A shallow protein surface that mixes charged side chains, hydrophobic patches and flexible loops poses a difficult chemical problem: a binder has to displace water from it without stranding the polar groups that water once satisfied. Here the surface belongs to a thiol:disulfide interchange protein from Chromatiaceae, and the binder is a 68-residue minibinder. All structures and outcomes below come from a structural model, so they are plausible predictions that no experiment has checked.

Target sequence: MTLNRRRFNQFLIGALGASMLPTAGAELVQGQDWRPVDPPQPGDAPGKIEVLEFFSYGCPHCSDLNPLIDAWVKELPADVAFRRVPVSFGRAQWANLSRLYFALDSTDNLGRLNQAVFDALHKERVRLFTKEAIIEWIATQGVDTKAFAEAFDSFDVQTQLSRSDYLVGRYLIDAVPTIAVAGRYVVISQPRKGLPGLLTTADALIAKARAEGAAG

Starting binder: DEEEEEDEEIVDELFRFFYGPDEGAREVMRRAVKQLRKKYKKIKTEDELDEFQFEVMLRVDERRRRRR

The predicted pose of the binder on its target:
């Protein structure tokens, strides 16, 4: 070998490097674009790169993000799985909104009504603070209220709520919406990138996870 | 005073949990909290706190939608 890598490195740290800043988005920066999940989480989608959205129906930014996420999910590659994780932050009314999410899912109503719940809270100002208020609203949405109420109180929904609280702790989630990728990366929100920036960074982290073989 | 400290803690929590990327929201939150306090003199239970916080978020969201 005619050139030595040690000699090459001596010349490249100079003032020229300082004057040629990388363009935005050239490379993800730990501590700026994302933070690690430690220890890595195994996820629930074997063989796929799992993306989690930590959210609450009570969160206005989550409401604004939801149409963007719905569109984004439709374009995801087959090797990516997406799942929402509702967050209660230890508050009774937020836990009821998490139960609402899981009960809609267990009664096969989530696909039709997920956006409607956001709209009820944020556009129509329906106060979904208690089980009784939630059931009353559900009755207006063409849902079997007896089946929904049984799901809302079910052991399955309570188990899913407990699992969601556990994941919040494992990912150190302290704000919503928050996106995590592959059980290894949490997107750091940057004000200048807005809500679409969360999804742009998630796309880059999916690519990073794929390159590293970090599927499920 | 004690109410002012409580109100700032409510604003800080809401901002951290739900509005962190939105730096313009903090002052809107302070105004919303102050207005709602005209109706809510004491918050004694977690249910009352959760409802108060949700009312604050609804007012912040309403004001921000008008600017869009």
């Amino acid at each position: 070998m005619t050139l030595n890598r040690r000699r090459f490195n001596q010349f490249l740290i100079g003032a020229l490097g300082a004057s040629m800043l990388p363009t935005a988005g050239a490379e993800l920066v730990q501590g700026q674009d994302w933070r690690p999940v430690d220890p890595p989480q195994p996820g629930d989608a074997p063989g796929k790169i799992e993306v989690l959205e930590f959210f609450s129906y009570g969160c206005p930014h989550c409401s604004d993000l939801n149409p963007l996420i719905d569109a984004w999910v439709k374009e995801l590659p087959a090797d990516v799985a997406f799942r929402r994780v509702p967050v209660s932050f230890g508050r009774a009314q937020w836990a009821n909104l998490s139960r609402l999410y899981f009960a809609l899912d267990s009664t096969d109503n989530l696909g039709r009504l997920n956006q409607a719940v956001f709209d009820a809270l944020h556009k129509e100002r329906v106060r979904l603070f208690t089980k009784e208020a939630i059931i009353e609203w559900i009755a207006t949405q063409g849902v079997d209220t007896k089946a929904f109420a049984e799901a809302f109180d079910s052991f399955d929904v309570q188990t899913q709520l407990s699992r969601s609280d556990y994941l919040v702790g494992r990912y150190l989630i302290d704000a919503v919406p928050t996106i995590a990728v592959a059980g290894r990366y949490v997107v750091i929100s940057q004000p200048r990138k807005g809500l679409p920036g969360l999804l742009t960074t998630a796309d880059a982290l999916i690519a990073k996870a794929r390159a590293e073989g970090a599927a499920g | 005073d004690e109410e002012e400290e409580e109100d700032e803690e409510i604003v800080d929590e809401l901002f951290r949990f739900f509005y962190g990327p939105d730096e313009g929201a903090r002052e809107v939150m302070r105004r919303a909290v102050k207005q709602l306090r005209k109706k809510y003199k004491k918050i004694k239970t977690e249910d009352e706190l959760d409802e108060f916080q949700f009312e604050v978020m609804l007012r912040v969201d309403e004001r921000r939608r008008r600017r869009r």

The starting binder, which the model cannot place reliably on the target, is the initial parent sequence. Each candidate is compared with the current parent, and mutations always refer to the binder.

L58V ranks about the same as the parent sequence. The valine, in the third helix, rests against target R125, but there is no dependable earlier pose to compare it with. The mutation is not kept.

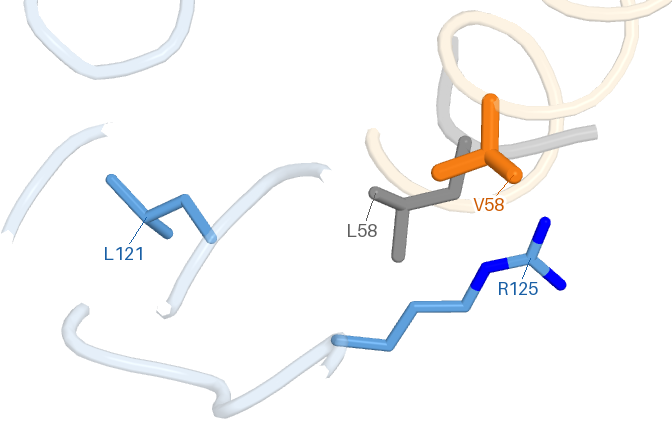
L58V beside target L121 and R125, with the old side chain in gray, the new one in orange and target residues in blue. Only one of the repeated predictions is pictured each time, with dashes for its possible hydrogen bonds; the description keeps to bonds found in a majority of the models.

R68K also leaves the ranking essentially unchanged. It exchanges one positive side chain for another at the binder's C-terminus, where the lysine finds no lasting contact with the target. The parent stays as it is.

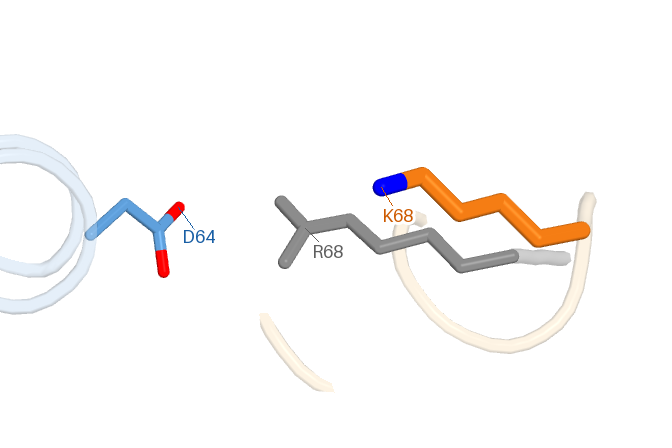
R68K with target D64.

Y19N+D22Y+Q53I is more likely to bind, by the model, and becomes the parent sequence. The binder now has a defined pose. Its loop residue N19 lies along target A175, V176 and P177, with main-chain hydrogen bonds to H61 and V176 and side-chain hydrogen bonds to T178 and the P177 backbone. Binder Y22 has no persistent partner, and I53 only grazes target R91 and W94. The asparagine looks the likeliest contributor, though this candidate cannot separate the mutations.

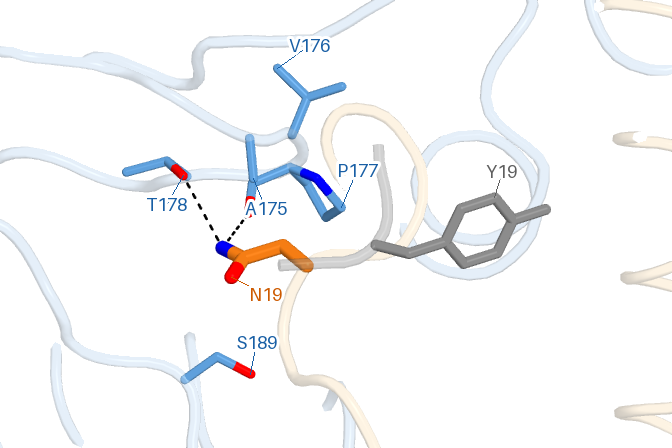
Y19N with target A175, V176, P177, T178 and S189, the old binder superimposed on the new pose.

L49W ranks worse. Both leucine and tryptophan lie against target R91 from the third helix, so the larger ring finds no new partner. Elsewhere contacts shift: binder P21 reaches target L195, for example, while F18 and N19 lose contacts with target H61. The added bulk may unsettle the loop from a distance.

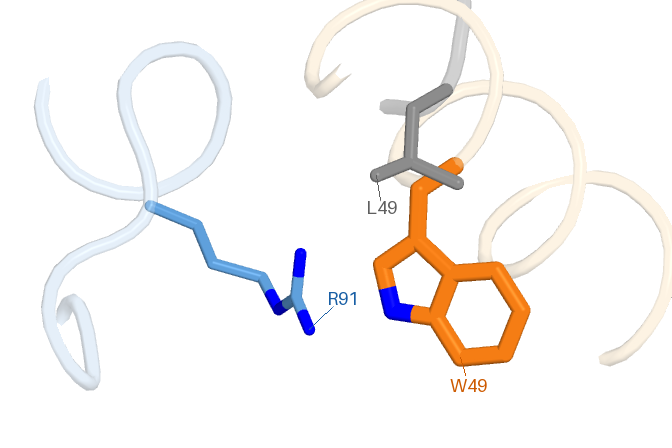
L49W with target R91.

F18M is predicted to bind more tightly and is carried forward. Like the phenylalanine, the methionine covers target P60 and H61. Binder I53 settles onto target R91, while F17 gives up target C59 and V176. A flexible side chain may fit this spot more easily than a rigid ring, but the contacts alone do not explain the gain.

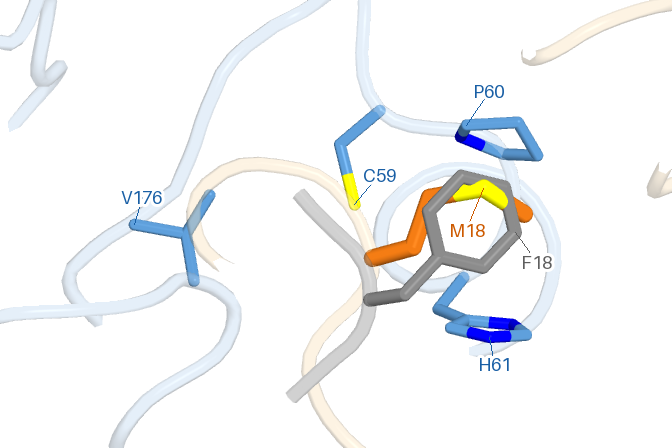
F18M with target C59, P60, H61 and V176.

N19L is predicted to destabilize the complex severely. The asparagine's hydrogen bonds to target V176, P177 and T178 disappear, and the leucine touches only H61. The two side chains are similar in size, which suggests that the amide's ability to hydrogen-bond is what matters.

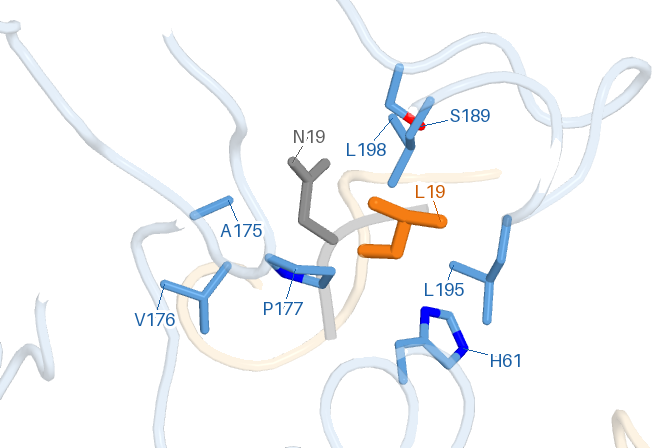
N19L with target H61, A175, V176, P177, S189, L195 and L198.

E46D+E55Q+R64Y is less likely to bind, by the model. In the third helix, the shorter D46 loses the salt bridge to target R91, and neutral Q55 loses the one to target R127. Binder Y64 leans on target H61 much as the arginine does, while N19 loses its hydrogen bond to target T178. The missing salt bridges are a plausible cause, but no single mutation can be blamed.

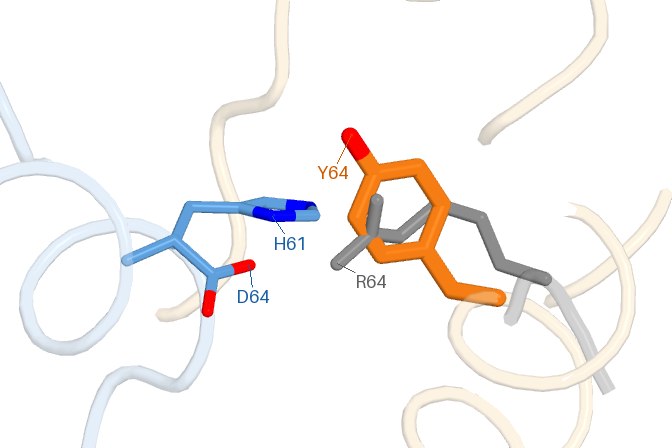
R64Y with target H61 and D64.

N19F ranks far worse. The ring finds ample company in target H61, P177, S189, L195 and L198, yet the asparagine's hydrogen bonds are gone, as is the one from binder D50 to the target Q93 backbone. Hydrophobic contact appears to be a poor substitute for polar pairing here.

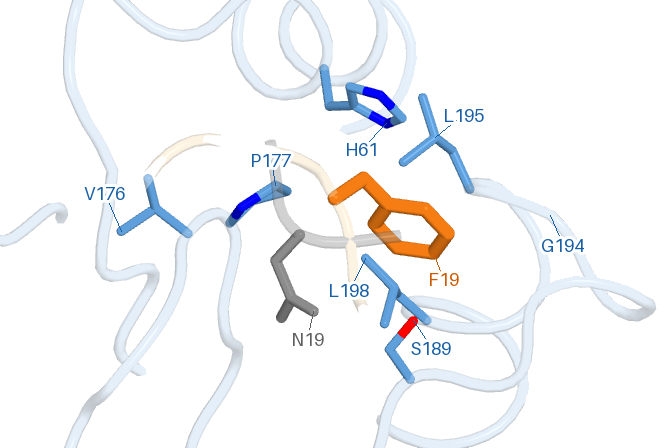
N19F with target H61, V176, P177, S189, G194, L195 and L198.

With N19Y+M29H+I53M, the binder is predicted to bind more weakly. Y19 meets only target H61, and binder R16 loses its hold on target F89 and the V176 backbone. Position 29, in the second helix, has no stable target contact before or after, and M53 sits on target R91 as the isoleucine does. Losing N19 is the likeliest cause, although the mutations are not tested apart.

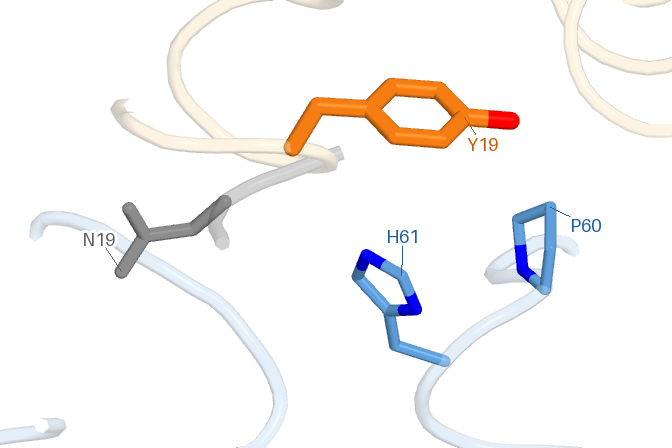
N19Y with target P60 and H61, the old binder superimposed on the new pose.

R64E is predicted to stabilize the complex greatly and gives the new parent sequence. Near the end of the third helix, the arginine merely rests against target H61, whereas the glutamate hydrogen-bonds to it. A carboxylate is a good acceptor for a histidine NH, and would be better still if the ring carried some positive charge, which may account for the size of the gain.

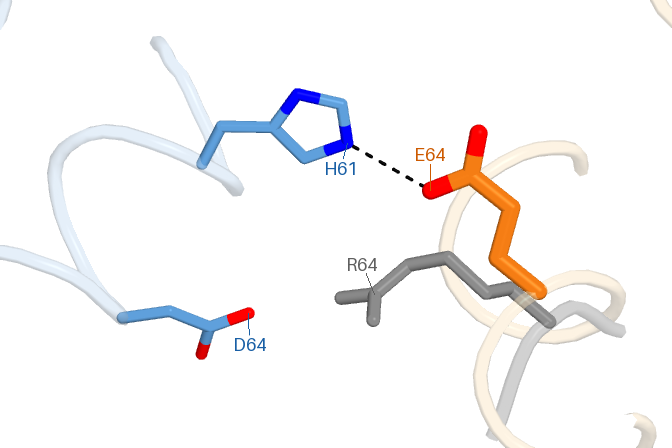
R64E with target H61 and D64.

D61G is much less likely to bind, by the model. The binder's aspartate sits close to the like charge of target D64, so removing it might seem helpful. However, it also packs against target P60, which glycine hardly reaches. That loss, together with glycine's tendency to loosen a helix, probably outweighs any relief from repulsion.

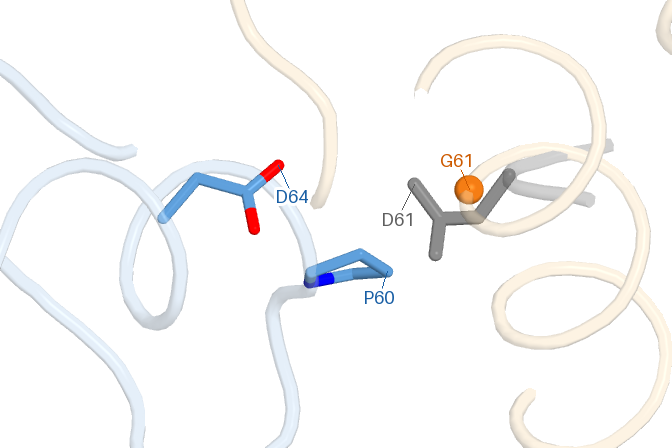
D61G with target P60 and D64.

N19Q is predicted to bind far more weakly. The glutamine keeps the main-chain hydrogen bond to target H61 and touches A175 and S189, but the bonds to V176, P177 and T178 are lost. An amide alone is apparently not enough, since an extra methylene seems to put it out of register with its partners.

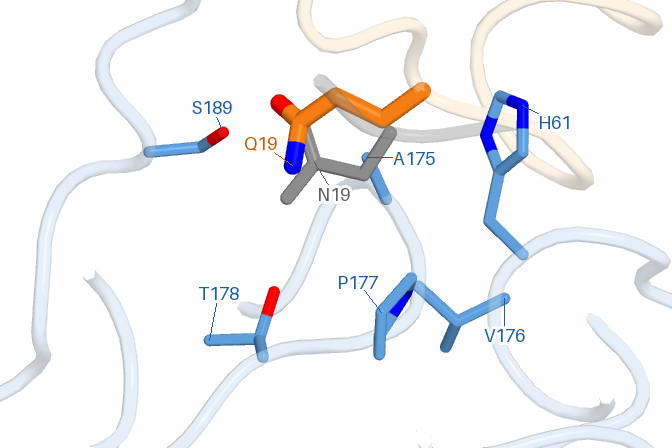
N19Q with target H61, A175, V176, P177, T178 and S189.

R16V ranks far worse, although the valine keeps both the contact with target F89 and the backbone hydrogen bond to V176. The losses lie elsewhere, as binder Y22, D50 and I53 give up contacts with target P191, the Q93 backbone and R91, respectively. A β-branched residue may distort the end of the first helix, but the local contacts offer no explanation.

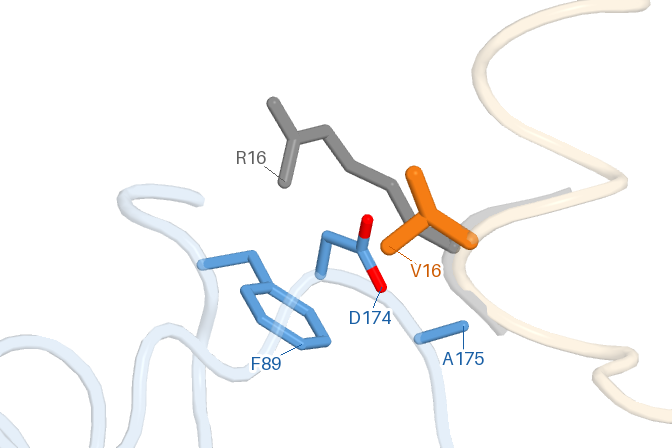
R16V with target F89, D174 and A175.

F17R is predicted to destabilize the complex. The phenylalanine, also in the first helix, nestles among target S56, S88, F89 and W94. The arginine retains only W94 and brings its positive charge close to target R91. Poorer packing and repulsion probably both contribute.

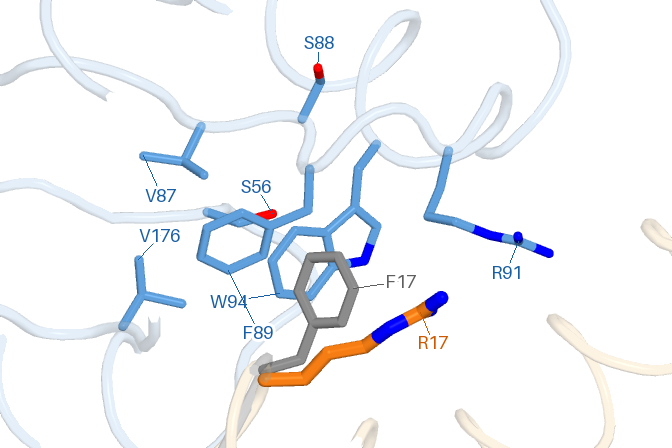
F17R with target S56, V87, S88, F89, R91, W94 and V176.

For I53F, the model makes binding much less likely. The isoleucine lies against target R91, while the phenylalanine contacts W94 instead. Binder R16 gains a hydrogen bond to the target D174 backbone, and Y22 loses target P191. The ring may be too bulky for this position on the third helix.

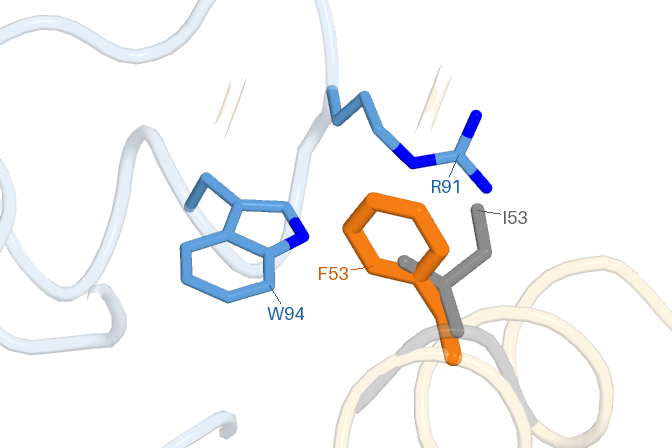
I53F with target R91 and W94.

D50Y is predicted to bind far more weakly. The aspartate forms a salt bridge with target R91 and a hydrogen bond with the Q93 backbone. Tyrosine still hydrogen-bonds to R91 and adds contact with W94, but loses both of those interactions. Binder E46 and I53 also lose their contacts with R91, and F54 leaves W94. A compact acid seems to help organize this whole patch.

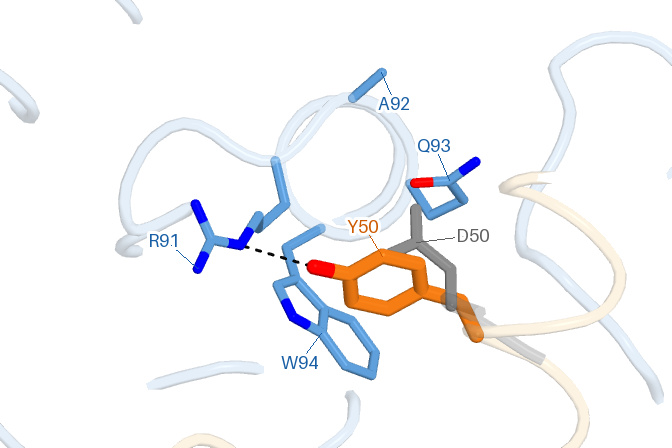
D50Y with target R91, A92, Q93 and W94.

The best design carries F18M+Y19N+D22Y+Q53I+R64E. It ranks far better than the starting binder, and the model is confident in its interface.

Final binder: DEEEEEDEEIVDELFRFMNGPYEGAREVMRRAVKQLRKKYKKIKTEDELDEFIFEVMLRVDERERRRR

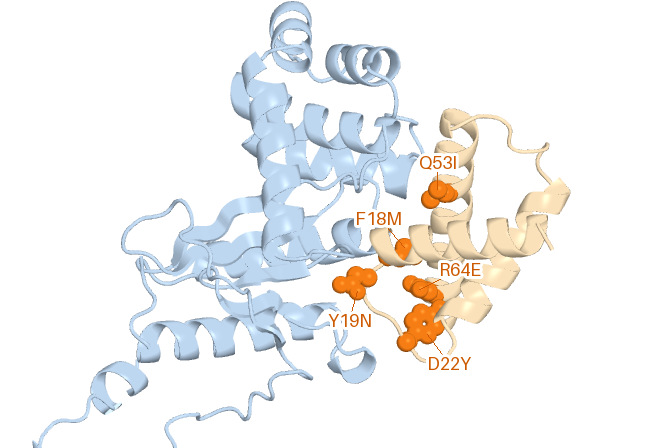
The whole final complex, with the target in pale blue, the binder in pale orange and side chains that differ from the start as orange spheres.

The predictions favor a binder that pairs precisely with the target's V176 to T178 stretch. Asparagine at binder position 19 does this, while leucine, phenylalanine and even glutamine fare much worse. Next to it, the model prefers arginine over valine at 16, phenylalanine at 17 against target F89 and W94, and methionine at 18 over target P60 and H61.

Along the third helix, the predictions favor acids facing the target's basic groups: binder E64 at target H61, D50 and E46 at R91, and E51 and E55 at R127, with the clearest evidence for E64 and D50. Binder L49 and I53 flank target R91, and D61 covers target P60. In the final model, binder F54 and M57 also pack against target W94, and R65 and R68 pair with target D64, though their importance is not established. The changes to avoid, by the model, are aromatic bulk at binder positions 49, 50 and 53, a positive charge at 17, glycine at 61 and the loss of asparagine at 19.